Client: The target is a DinB family protein from Chloroflexota bacterium: MNVQELLIHFMQTLHDGYIAALDDLSDEQLNWRYSDDAVSPGFHAWHYIRTKDNIVNFVCQDHKPPVWLRQGLNESWNFPKVAQGTDMARDEAQQLLIPSVPQLIAYFNDVHEDVLEYLNASTDASLAETVRVVQFGHQAKSQQIMQTCIAHGNGHLGQILNTRTVMGHPARIDF

The starting minibinder is: MTLEQAKELYKDGDISEEFFDELASVLKGAKYDEDGRVDSKSYKALQKIADKHYDNLPVYIPFI

Structure prediction before any mutation:
């Protein structure tokens, strides 16, 4: 399995994991916090999907507008234009309410479509091209995608799954 | 984002002087918690500055 095939495989696995963690929640559960210090499943999911959208569209494709802006979601959801939640103050993060589960899932699916289109068109040479991300410096596009979308994205999924357990919802992923 | 990160971006030519001056004006007074998160007032100001300068954002992901 080459780098392109591995990225496609794990991006799909992670996407399916997020959909499974979200699609049986109510809108109230999506925005629920298990304590005053916590952020919701919706915030974790939004932060992940904004990161995926920005990395694959804006960073890897030389400022291609993310789905977020192409669909005006910052305006319709009354959310930030540029921000993706990185280092966001907790009280600011807690004020962001996802409008609905169906709208979040639609955004997830539209971003994933862009990601599959990009990766299917990629080559070993194109994925080896370097791009800068402030937190990680200059790395190959493949490394930036692995770091920010797959490795980091599994961390946020784990926090969503833990919150589901606190709610009394069945876990969607066995250990 | 820290002031040092903004200085690196400016030194490397990735952001304009105006964009850097606006970032620096906020970041000089910014406070950070023990997890490295910037205070809420500074975060909101940085968010507005980034929104204003969207067309001049460098290739890297937005810091917010």
């Amino acid at each position: 399995m080459n780098v392109q095939e591995l990225l496609i495989h794990f991006m799909q696995t992670l996407h399916d994991g997020y959909i499974a963690a979200l699609d049986d929640l109510s809108d109230e559960q999506l925005n629920w916090r298990y304590s005053d210090d916590a952020v919701s499943p919706g915030f974790h999911a939004w932060h992940y999907i904004r990161t995926k959208d920005n990395i694959v569209n804006f960073v890897c494709q030389d400022h291609k507008p993310p789905v977020w802006l192409r669909q005006g979601l910052n305006e319709s959801w009354n959310f930030p234009k540029v921000a993706q939640g990185t280092d966001m103050a907790r009280d600011e993060a807690q004020q962001l309410l996802i409008p609905s589960v169906p709208q979040l899932i639609a955004y997830f699916n539209d971003v994933h479509e862009d990601v599959l289109e990009y990766l299917n068109a990629s080559t070993d040479a194109s994925l080896a091209e370097t791009v800068r991300v402030v937190q990680f410096g200059h790395q190959a596009k493949s490394q930036q995608i692995m770091q920010t979308c797959i490795a980091h994205g599994n961390g946020h999924l784990g926090q969503i799954l833990n919150t589901r357990t606190v709610m009394g919802h069945p876990a969607r992923i066995d250990f | 984002m820290t002031l040092e990160q903004a200085k690196e971006l400016y030194k490397d030519g990735d952001i304009s002087e105006e964009f850097f001056d606006e970032l620096a004006s906020v970041l000089k007074g910014a406070k950070y918690d023990e997890d490295g998160r910037v205070d809420s007032k500074s975060y909101k100001a940085l968010q507005k500055i980034a929104d204003k300068h969207y067309d001049n954002l460098p290739v890297y992901i937005p810091f917010i």

Consultant: All structures and binding outcomes here are computed, not measured.

Client: The first trial is V59->I. This binder loop valine rests against target H63 and hydrogen-bonds to it through its backbone. Would the variant be expected to bind less well than the start?

Consultant: No, about as well. I59 only grazes target F58, V59 and R132, so the H63 contact seems dispensable. The start remains the working design.

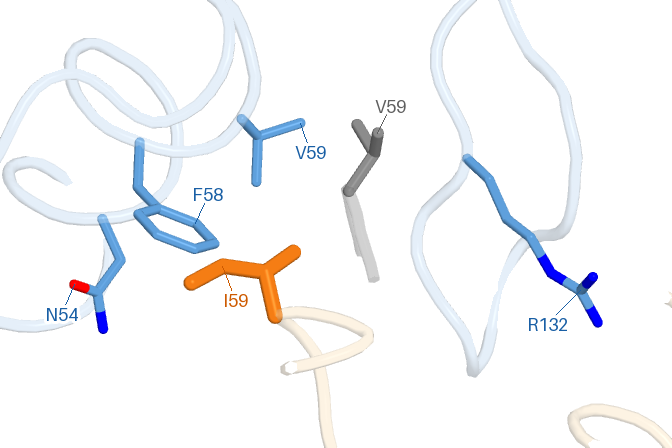
V59->I near target N54, F58, V59 and R132, with the old binder overlaid on the new pose; old side chains are gray, new ones orange and target residues blue. These views use one predicted model apiece and draw its polar contacts as dashes; some don't hold up in repeat predictions, and the text doesn't count them.

Client: Take I61->K/I64->Y, both in the binder's tail. I61 has no steady partner, while I64 touches target A83 and pairs backbones with Q84. Is this predicted to be the better binder?

Consultant: No, far worse, with no reliable placement on the target. Added charge or bulk may disrupt the tail's fit, but the swaps can't be separated.

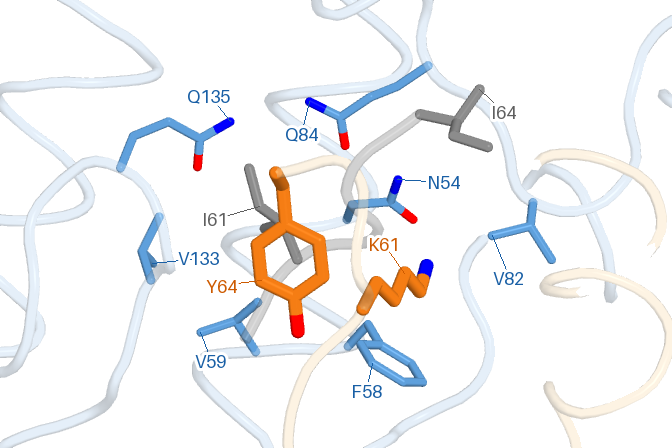
I61->K/I64->Y overlaid on the earlier pose, near target F58, V82, Q84 and V133.

Client: Briefly, D14->F/I64->L and predicted binding? Binder loop residue D14 forms a salt bridge with target R132, and I64 lies against A83.

Consultant: Impairs it. F14 merely leans on R132, while L64 keeps isoleucine's contacts and adds a backbone bond to target G85. The lost charge pair is the likelier cause.

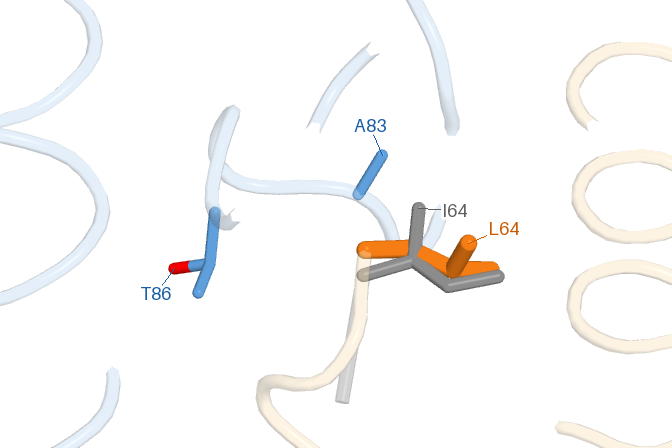
I64->L beside target A83 and T86.

Client: Y10, in the binder's first helix, has no steady target contact. Label Y10->A as a predicted gain, loss or neutral.

Consultant: Gain, and it becomes the working design. A10 has no partner either. Elsewhere, binder S40 and Y43 settle against target E92 and A89, while binder R37 leaves target D87 and I64 loses its backbone bond. Any benefit is presumably indirect.

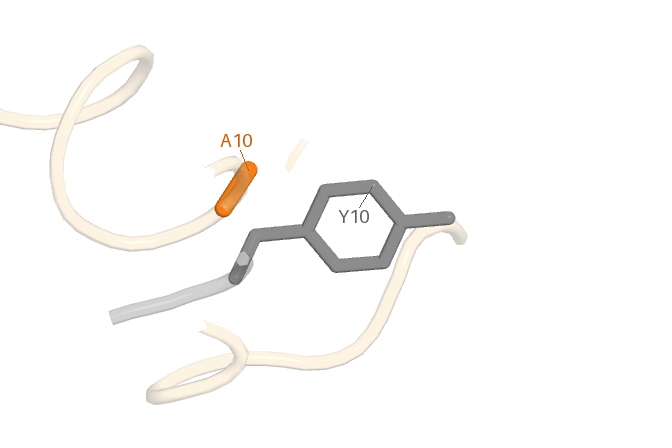
Y10->A, with no target residue close enough to draw.

Client: Next is Y54->L/Y60->F. Y54, in the binder's third helix, contacts target L69, K81 and V82. Y60, in the tail, nestles among target N54, I55, F58, V59, Q84 and V133, hydrogen-bonding to Q84 and pairing backbones with V134. Would predicted binding be weaker?

Consultant: Yes, far weaker. L54 loses target V82, and F60 retains only N54 and F58. Leucine may be too small to replace the ring, though this pair alone can't assign blame.

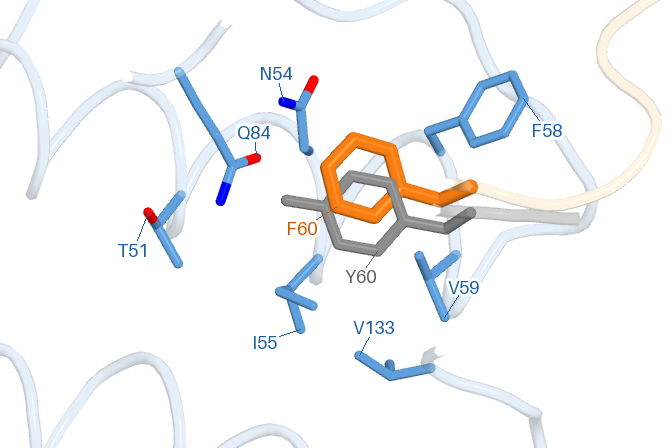
Y60->F with target N54, I55, F58, V59, Q84 and V133.

Client: Is Q47->E/Y54->R predicted to bind better? In the binder's third helix, Q47 touches target P80, and Y54 covers L69, K81 and V82.

Consultant: No, far worse, and no dependable pose emerges. Arginine plausibly suits that largely greasy patch poorly, especially beside positive K81, but E47 may contribute.

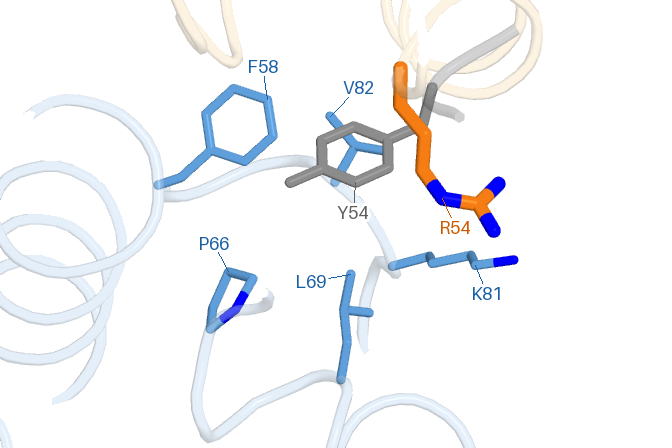
Y54->R with target F58, P66, L69, K81 and V82.

Client: What does D14->I/Y54->L do to predicted binding? It replaces the aspartate paired with target R132 and that same tyrosine.

Consultant: Impairs it severely, leaving no trustworthy pose. Removing a salt bridge and an aromatic contact together may cost too much anchoring.

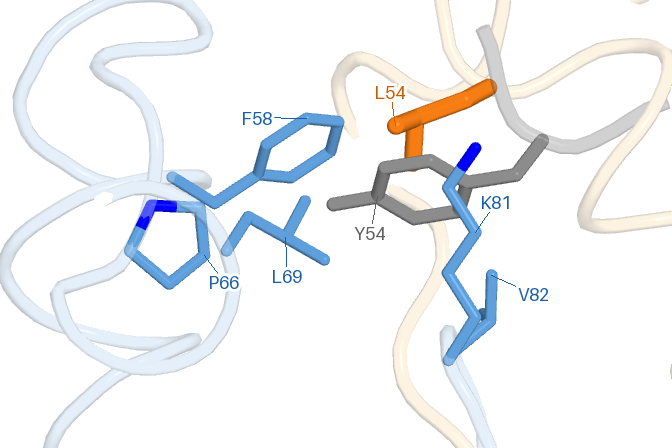
Y54->L with target F58, P66, L69, K81 and V82.

Client: Y43, in the binder's third helix, lies against target M88, A89 and E92. Is Y43->L a predicted gain, loss or neutral?

Consultant: A large loss. L43 just brushes target T86, D87 and M88. Despite new contacts nearby, binder D35, R37 and S40 lose their polar links to target R90, M88 and E92. The broad ring probably seats this whole region.

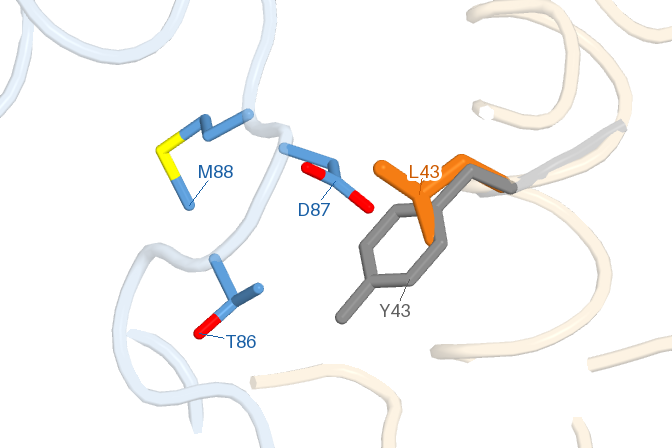
Y43->L near target T86, D87 and M88, with the old binder overlaid on the new pose.

Client: In K44->R/P58->D, the binder's helical K44 currently rests on target E92, and loop residue P58 hydrogen-bonds to target H63 through its backbone. Would you expect weaker binding?

Consultant: No, the prediction is stronger, so this becomes the working design. R44 adds a salt bridge to its contact with E92, and D58 keeps the backbone bond, although binder Y54 slips off target K81. Arginine's reach may help, but neither swap is isolated.

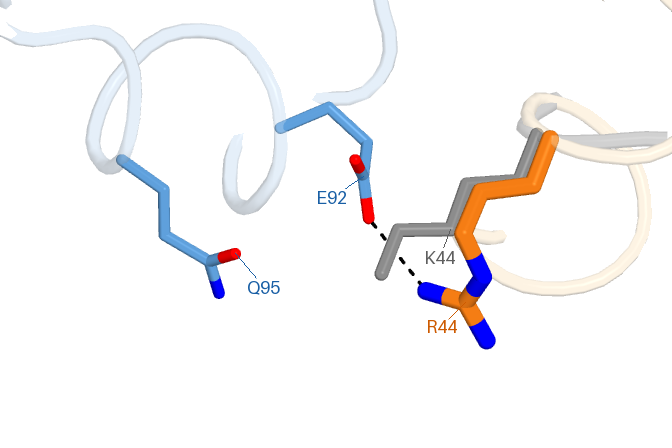
K44->R with target E92 and Q95.

Client: The binder's tail proline, P62, sits on target V133 and V134, with a backbone hydrogen bond to T86. Is P62->S predicted to be better?

Consultant: No, far worse. S62 only skims target Q84, T86 and Q135, and binder I61 loses V134. Proline likely supplies both a nonpolar surface and a stiff backbone that positions its neighbours.

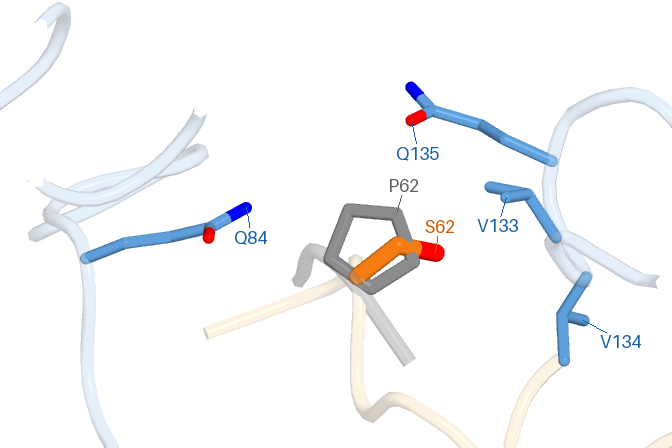
P62->S with target Q84, V133, V134 and Q135.

Client: Briefly, Q5->R and predicted binding? Q5, in the binder's first helix, has no steady partner in the working design.

Consultant: No clear effect. R5 forms a salt bridge with target D87, but water may compete with such a pair and limit its value. The swap isn't kept.

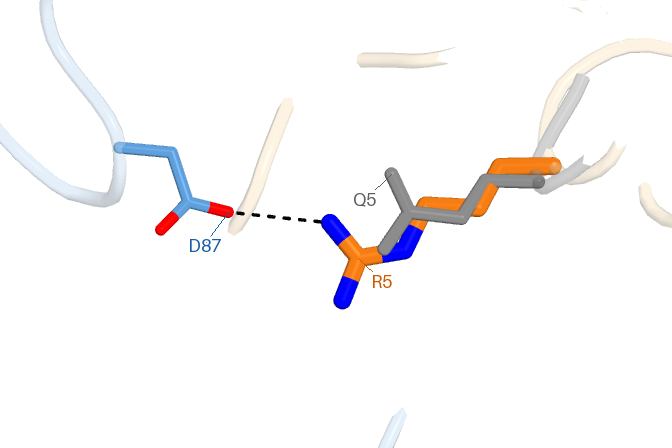
Q5->R beside target D87.

Client: How would you label the prediction for P62->E, again replacing the proline on target V133 and V134?

Consultant: A large loss, with no credible pose. Like serine, glutamate gives up the rigid ring, and it also brings charge to a nonpolar spot, which probably compounds the damage.

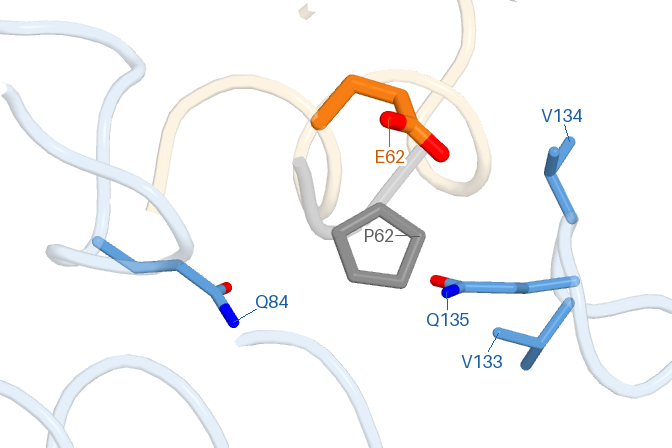
P62->E overlaid on the earlier pose, near target Q84, V133, V134 and Q135.

Client: Binder S40, in the third helix, touches target E92, and I61 now touches V134. Would S40->H/I61->L be expected to bind less well?

Consultant: Yes, far less well, with no convincing placement. Histidine may crowd the surface near E92, or leucine's different branching may unsettle the tail.

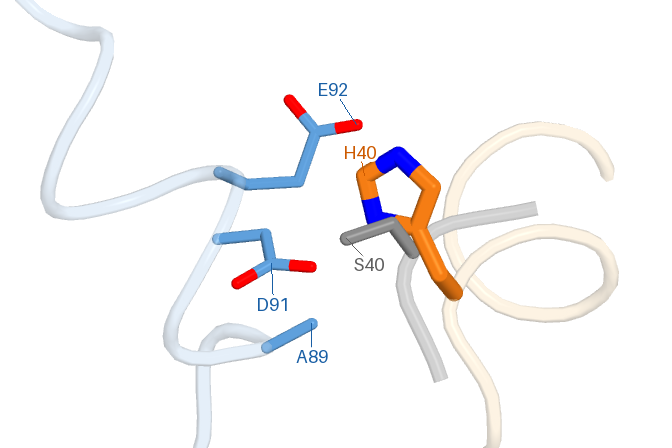
S40->H with target A89, D91 and E92.

Client: Binder loop residue D33 only grazes target R90. Is D33->E predicted to be the better binder?

Consultant: No, comparable. The longer acid finds no steady partner, suggesting this position is peripheral. The working design stands.

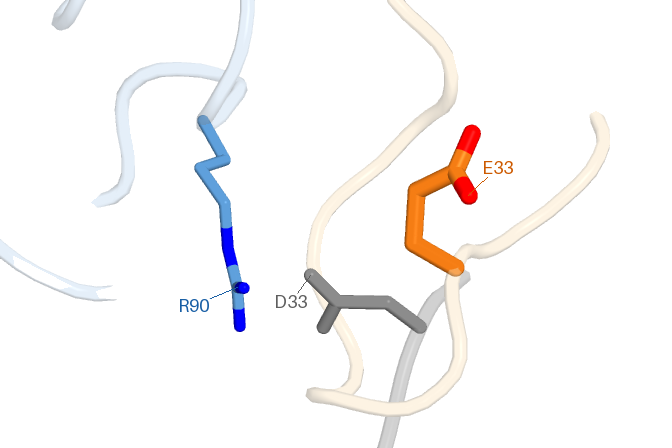
D33->E near target R90.

Client: And Y60->F alone, for predicted binding? The binder's tyrosine fills the pocket around target I55, F58 and V133 and hydrogen-bonds to Q84.

Consultant: Essentially no effect, so tyrosine stays. F60 loses the bond to Q84 but keeps the packing and the backbone pairing with target V134. The ring seems to matter more than the hydroxyl, which points to Y54->L as the main problem when those swaps came together.

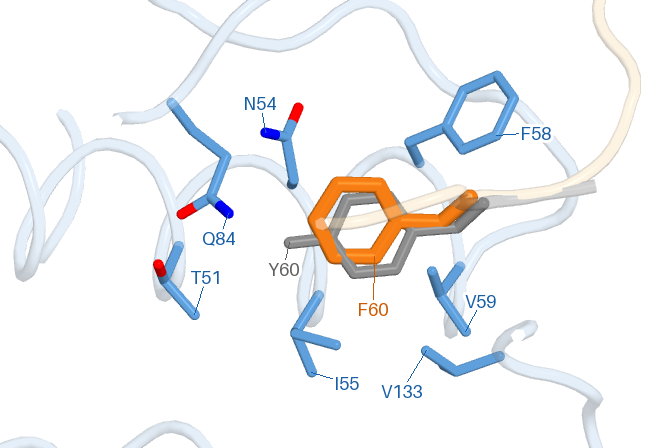
Y60->F with target N54, I55, F58, V59, Q84 and V133.

Client: Label the prediction for Q5->R/I64->L. Binder Q5 has no steady partner, and I64 now only brushes target V82.

Consultant: Gain, and it becomes the working design. R5 pairs with target D87, L64 settles onto V82, and binder Y54 regains target K81. Since Q5->R alone is neutral, leucine's fit probably tips the balance, perhaps with help from R5.

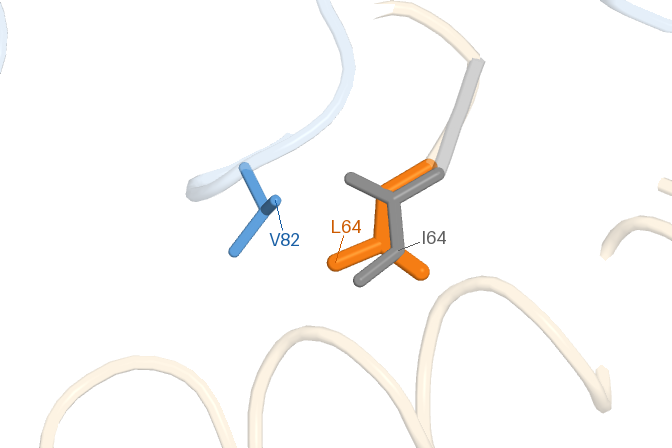
I64->L beside target V82.

Client: In L9->S/R37->M, the binder's helical L9 contacts target V134. Loop residue R37 hydrogen-bonds to the backbone of target M88, though it sits near the like charge of R90. Would predicted binding be weaker?

Consultant: Yes, far weaker, with no reliable pose. Serine sheds hydrophobic surface and methionine can't donate a side-chain hydrogen bond. Either loss could outweigh relief of the repulsion.

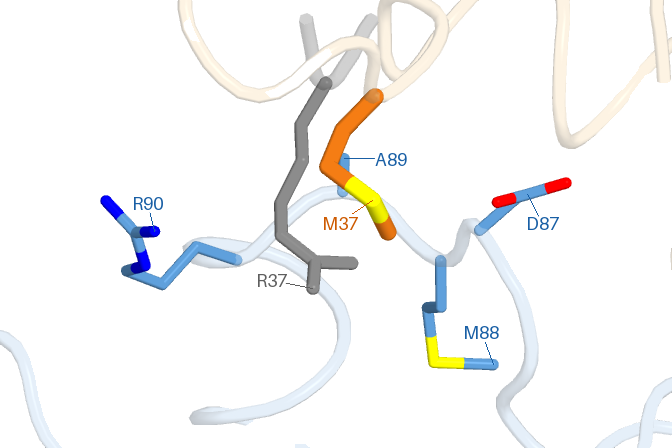
R37->M with target D87, M88, A89 and R90.

Client: Which design is best overall?

Consultant: The one carrying Q5->R/Y10->A/K44->R/P58->D/I64->L. It is predicted to bind far better than the start, with a confidently modelled interface: MTLERAKELAKDGDISEEFFDELASVLKGAKYDEDGRVDSKSYRALQKIADKHYDNLDVYIPFL

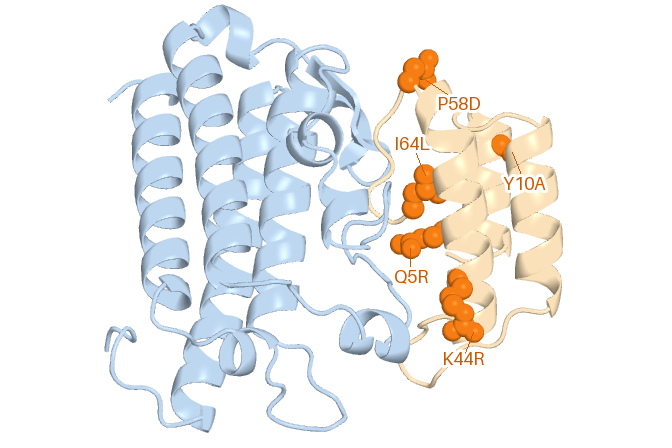
The final complex, with the target pale blue, the binder pale orange and side chains that differ from the start as orange spheres.

Client: What does this target want from a binder?

Consultant: The predictions favor aromatic rings at three binder positions: 43 against target M88, A89 and E92; 54 against L69, K81 and V82; and 60 in the pocket around I55, F58 and V133, where phenylalanine also serves. They favor proline at binder 62 and nonpolar neighbours, with L9, I61 and F63 on target V134 and L64 on V82.

Around that core, the favored design matches charges: binder D14, D35 and D55 meet target R132, R90 and K81, while binder R5 and R44 meet target D87 and E92. An added salt bridge alone need not help. Alanine is preferred to tyrosine at binder 10, and positions 33 and 59 tolerate conservative swaps.

The predictions argue against leucine at binder 43 and serine or glutamate at 62. On less direct evidence from paired swaps, they also discourage losing the ring at 54 or the acid at 14, enlarging S40, or replacing L9, R37 or I61.